# Single replacements in a minibinder against a Streptomyces bL12 domain protein

The target was the large ribosomal subunit protein bL12 C-terminal domain-containing protein from Streptomyces.

Target sequence: MPDKYVLLVCDEVPHDVVLTDIGVRVLEVVQVVRRLTDLSLWRSKVLATQSPSLILVGVPQEDAEAAVTALREVGAQAEAREQPEPGFPSH

Starting binder sequence: SNGGKSPAEQALETALIRVWLEEEFGVHASEETGRRVLELALRMPPEPADDDTLRRARRRHLAERAAQ

Structure prediction before any mutation:
């Protein structure tokens, strides 16, 4: 069984999820944002309608990709972006 | 005054509240109910409207209906 602590420390770069365009199915996108963020209804509406906006910050890559897929399924444009690591001089 | 909200934004907010009410309480929410809950929530300080504010607004709406 792999050492889960080693995997978490060594191999994963945290990702951010950015909503770049809410698209036309605004109600459905807001509900996806609410599910992803666990924010209140109103805060989810504010966050989703402030395009571009950070929906998730510092999540595992798999979670970021699932979130982007969920947003795109309801007609939004979204990206998973690698979070820059503090203290490292290069990209 | 309206505080700068467009009719389209108000309609979105009403629709979101109707969906939220149906999900949270398992009951149908009419457009009138969604609009009234929104109106009540916007009058409740403090204002960021969060789910607790919406619950309080819904309870007040139900009390208004029961008094009729």
């Amino acid at each position: 069984m792999p050492d889960k602590y080693v995997l978490l420390v060594c191999d994963e770069v945290p990702h951010d999820v950015v909503l770049t365009d809410i698209g036309v199915r605004v109600l459905e996108v807001v509900q996806v944002v609410r599910r992803l963020t666990d924010l209140s209804l109103w805060r989810s509406k504010v966050l989703a309608t402030q395009s571009p906006s950070l929906i998730l910050v510092g999540v595992p890559q798999e979670d970021a990709e699932a979130a982007v897929t969920a947003l795109r399924e309801v007609g939004a444009q979204a990206e998973a972006r690698e979070q820059p690591e503090p203290g490292f001089p290069s990209h | 005054s309206n505080g700068g909200k467009s009719p389209a934004e108000q309609a979105l907010e009403t629709a979101l509240i109707r969906v939220w009410l149906e999900e949270e309480f398992g009951v149908h929410a009419s457009e009138e109910t969604g609009r009234r809950v929104l109106e009540l929530a916007l009058r409740m300080p403090p204002e960021p409207a969060d789910d607790d504010t919406l619950r309080r607004a819904r309870r007040r709406h139900l009390a208004e209906r029961a008094a009729q």

Every binding outcome here was computed from a predicted structure, and nothing was measured.

1. For L16D, in the binder's first helix, the predicted binding verdict was unfavorable. Neither the starting design nor this variant could be placed reliably on the target, so no contacts explained the difference. In general, exchanging leucine for aspartate removes hydrophobic surface and makes a helix less stable. The starting design remained the baseline.

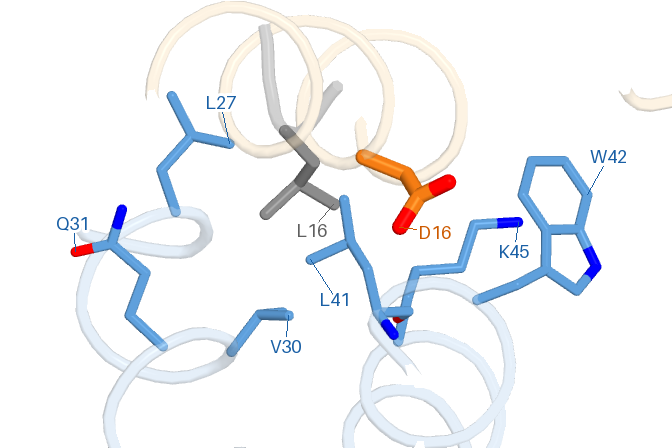
L16D is shown with target L27, V30, Q31, L41, W42 and K45, with the old side chain in gray, the new one in orange and target residues in blue. Only one of the repeated predictions is pictured each time, with dashes for its possible hydrogen bonds; the text follows the consensus of the predictions, so the two can differ.

2. With L38W in its second helix, the binder was predicted to bind the target about as well as before. Its placement was uncertain with either leucine or the larger tryptophan, so the tie said little about what this position needed. The replacement was not kept.

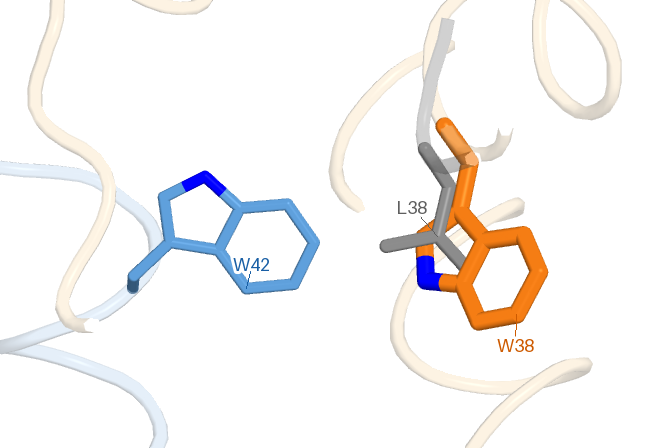
L38W is shown with target W42.

3. The modelled interaction with the target benefited from A49P, in a binder loop. The complex now had a well-defined arrangement, in which P49 lay against target W42. Proline restricts the backbone and its ring sits well on aromatic faces, so it may have both steadied the loop and supplied a partner for the tryptophan. This variant became the baseline.

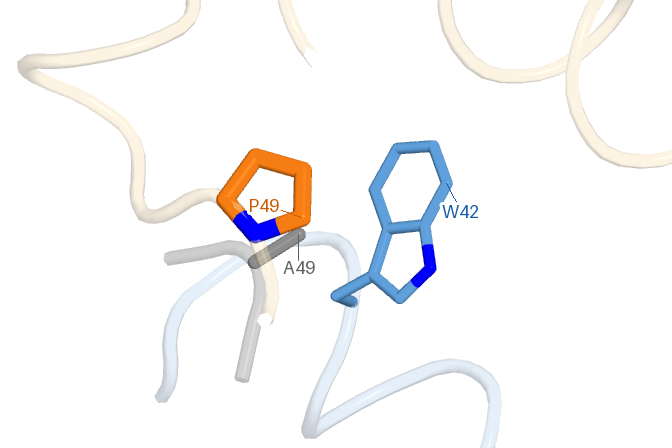
A49P is shown with target W42.

4. W20F, in the first helix, sharply lowered predicted affinity. Binder W20 had rested against target L41, whereas the variant had no dependable placement. In this sequence, the smaller ring may have offered too little surface to hold the interface together. The baseline kept W20.

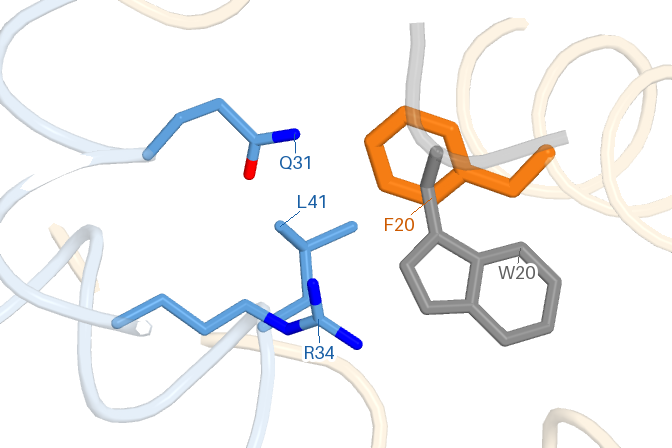
W20F is overlaid on the baseline's pose, with target Q31, R34 and L41.

5. The E24F variant, also altered in the first helix, showed greatly diminished binding in the prediction. Binder E24 had made no consistent contact with the target, and the variant's position was uncertain, so contacts did not account for the loss. One possibility was that a large hydrophobic ring in place of a charge disturbed the binder's own fold. The baseline was unchanged.

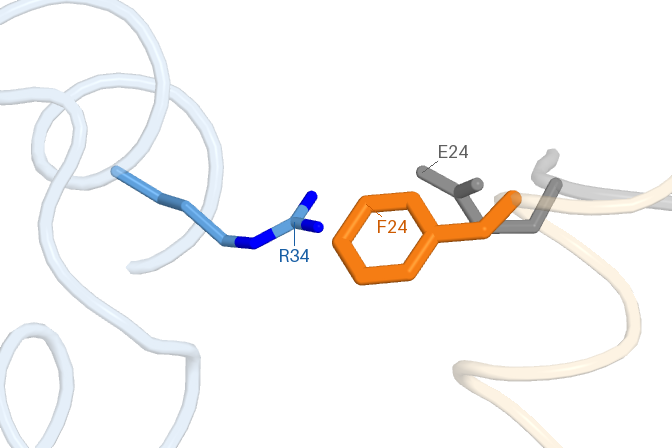
E24F is overlaid on the baseline's pose, with target R34.

6. The computed verdict on I17F, in the first helix, was strongly unfavorable. Binder I17 had touched target W42, but with phenylalanine there the complex was no longer well defined. Both side chains are hydrophobic, which suggested a problem of shape, with the rigid ring perhaps crowding the space beside the tryptophan. I17 was retained.

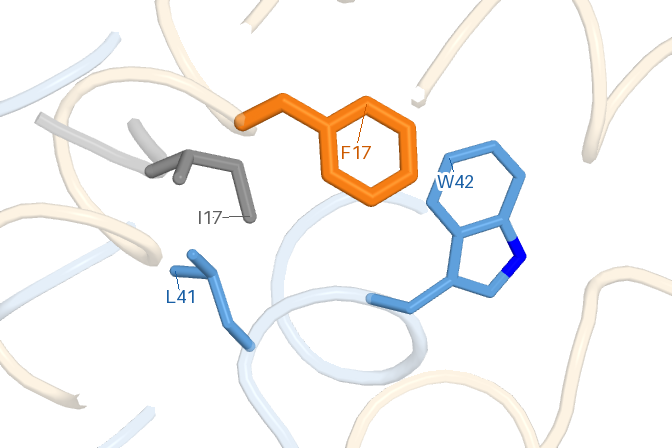
I17F is shown with target L41 and W42.

7. With L38Y in the second helix, the binder was expected to bind less well. In the baseline, binder L38 leaned on target W42, while the variant lacked a reliable binding arrangement. Tyrosine may have been too bulky or too polar for that spot. Tryptophan had made little difference here, but in a design with no settled interface to lose. L38 stayed.

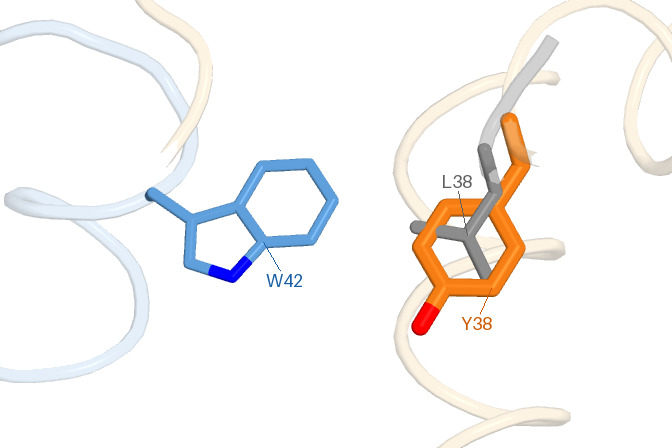
L38Y is shown with target W42.

8. The predicted interaction suffered heavily from L54G, in the third helix. Binder L54 had made a hydrophobic contact with target L41, and without it the binder could not be positioned with confidence. Glycine has no side chain to fill that space and tends to loosen helices, and either effect could have contributed. The replacement was dropped.

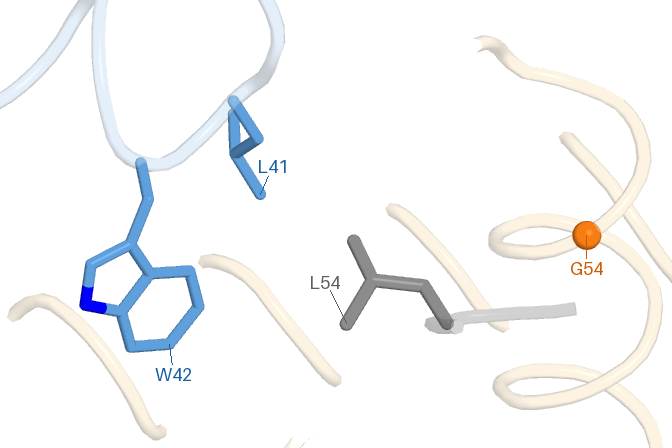
L54G is overlaid on the baseline's pose, with target L41 and W42.

9. L12F, in the first helix, lowered computed affinity by a wide margin. Binder L12 had nestled against target V26, L27 and K45, whereas F12 yielded no trustworthy contacts. Leucine probably fitted among these side chains in a way that a broader, flat ring could not. The baseline still carried only A49P.

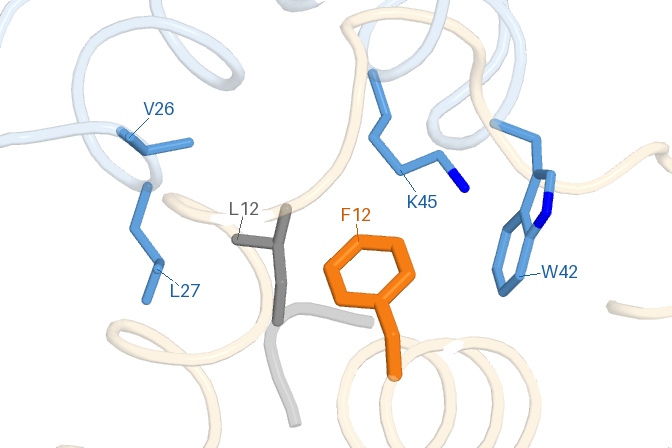
L12F is overlaid on the baseline's pose, with target V26, L27, W42 and K45.

10. In the E13M variant, predicted binding was enhanced. E13, in the binder's first helix, had touched target W42 and formed a salt bridge with target K45. Methionine gave up the charge pair but lay against both residues. Elsewhere, binder L42 gained a contact with target W42 and binder I17 lost its own. A flexible, nonpolar chain apparently suited the tryptophan ring and the lysine's hydrocarbon stem better than glutamate did. E13M joined A49P in the baseline.

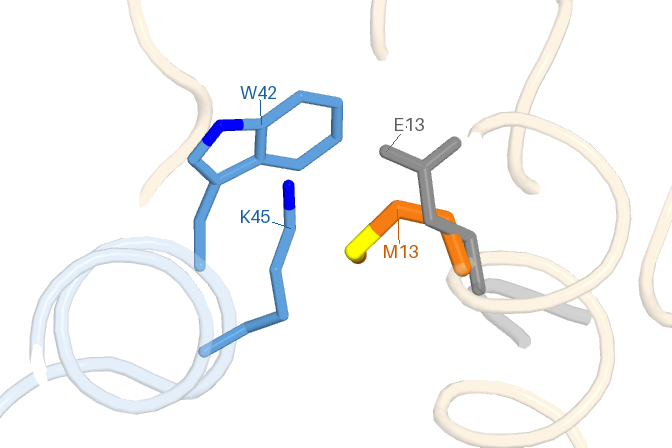
E13M is shown with target W42 and K45.

11. For R58Y, in the third helix, the predicted verdict was neutral. Neither arginine nor tyrosine made a lasting contact with the target, consistent with a position outside the interface. The baseline kept R58.

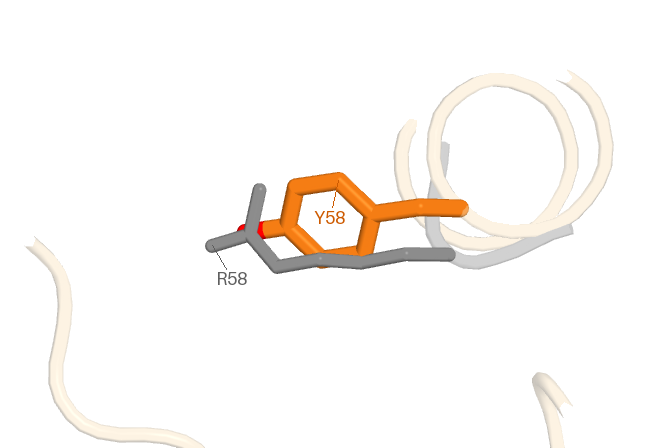
R58Y is shown with no target residue near enough to draw.

12. With W20F placed in the baseline that now carried E13M, the binder was predicted to bind better. Binder W20 had contacted target L41, while F20 reached both L41 and R34 of the target. A phenyl ring can lie against a leucine and along an arginine side chain alike. The same replacement had fared far worse in variant 4, which differed from this one only at binder position 13. M13 may have secured the first helix enough for the smaller ring to settle into a useful position. W20F was carried forward.

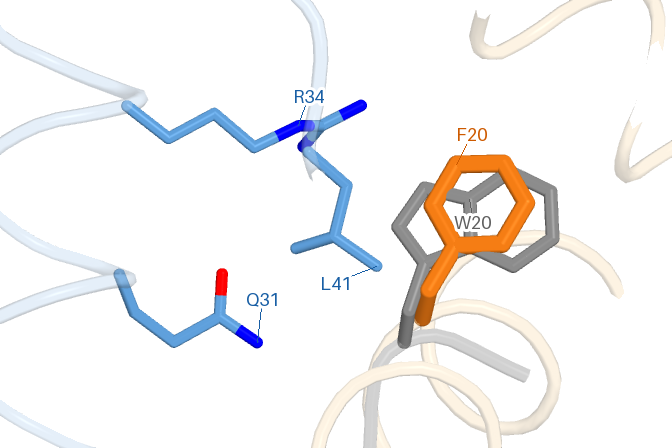
W20F is shown with target Q31, R34 and L41.

13. The computed interaction benefited from K5L, in the loop before the first helix. Binder K5 had no stable partner on the target, but L5 joined the side chains gathered around target W42. Leucine likely covered more of the ring, extending an existing hydrophobic patch. This variant became the baseline.

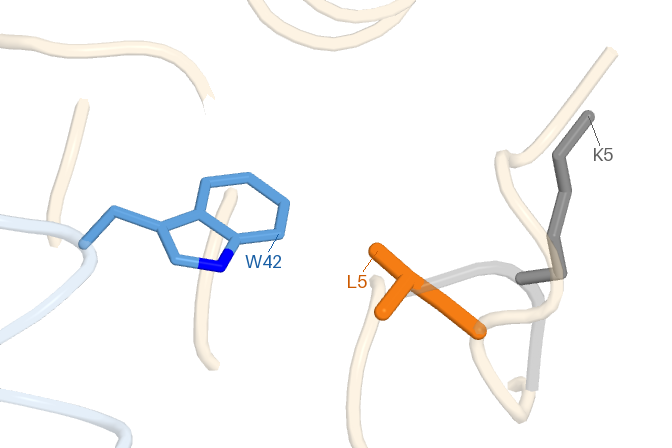
K5L is shown with target W42.

14. E9R, in the first helix, greatly lowered predicted affinity. Binder E9 had formed a salt bridge with target K45, and the variant had no clear binding position. Reversing the charge presumably turned attraction into repulsion. Unlike E13M, which traded a salt bridge to the same lysine for nonpolar contact, this replacement offered no evident compensation. E9 was retained.

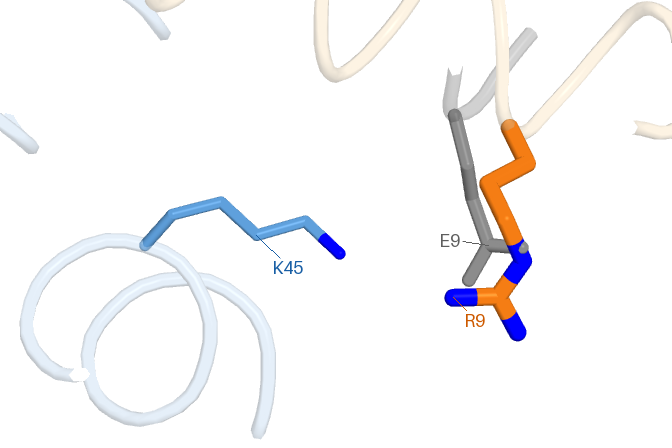
E9R is overlaid on the baseline's pose, with target K45.

15. In the D50L variant, modelled binding was severely diminished. D50, in a binder loop, had only grazed target S40, yet with leucine the arrangement of the complex became uncertain. So slight a contact did not explain so large a loss. Aspartate often caps the start of a helix, and D50 may have served that role for the third helix. The replacement was not kept.

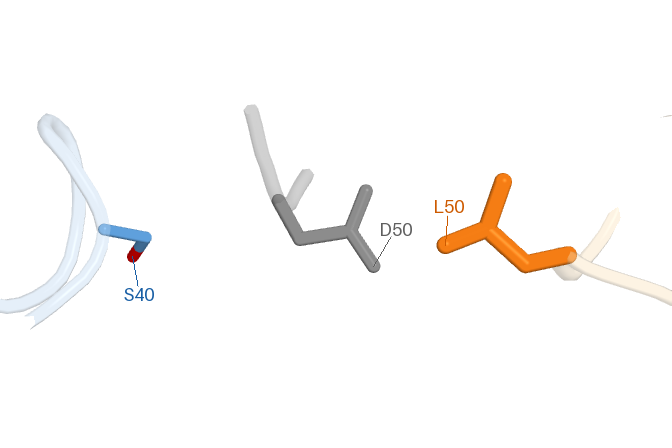
D50L is overlaid on the baseline's pose, with target S40.

16. The predicted verdict on P49I, in the same loop, was unfavorable. Isoleucine still touched target W42, as proline had, but binder L42 and P48 both lost their contacts with that ring. Since proline also outperformed alanine here, its advantage probably lay in shaping the backbone so that other residues could reach the target. P49 stayed.

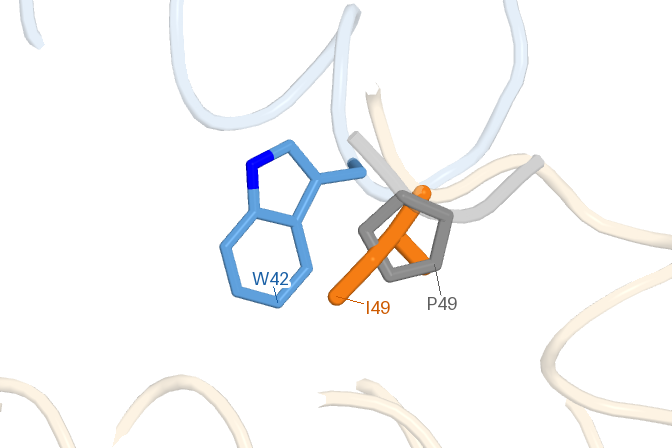
P49I is shown with target W42.

The best design overall was variant 13, which carried K5L, E13M, W20F and A49P. Its predicted binding was far better than that of the starting design, and its interface was modelled with confidence.

Final binder sequence: SNGGLSPAEQALMTALIRVFLEEEFGVHASEETGRRVLELALRMPPEPPDDDTLRRARRRHLAERAAQ

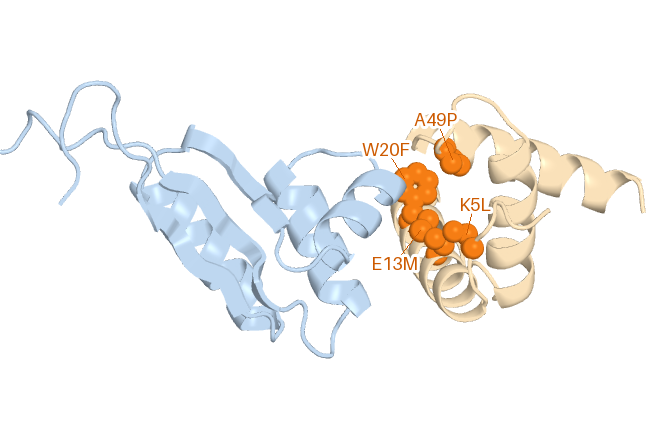
The whole final complex is shown with the target in pale blue, the binder in pale orange and the side chains that differ from the start as orange spheres.

The predictions favored a binder that surrounded target W42 with nonpolar, nonaromatic side chains, here L5, M13, L38, L42, P48 and P49. Target L41 formed a second hydrophobic center, met by binder L16, F20 and L54. F20 also reached target R34, although phenylalanine was preferred to tryptophan only once M13 was present. Along the binder's first helix, aliphatic residues extended the interface: L12 met target V26 and K45, A15 met target L27, and L16 met target L27, V30 and K45.

The favored design also paired acidic side chains with the target's positive charges. Binder E9 formed a salt bridge with target K45. Binder D51 formed one with target R34, while touching target S40 and hydrogen bonding to the backbone of target L41, although no variant tested its importance.

On the binder, the predictions argued against phenylalanine at positions 12 and 17, tyrosine at 38, aspartate at 16, arginine at 9 and glycine at 54. They favored keeping proline at 49 and avoiding bulky hydrophobic replacements of E24 and D50, even though those two residues made little or no contact with the target.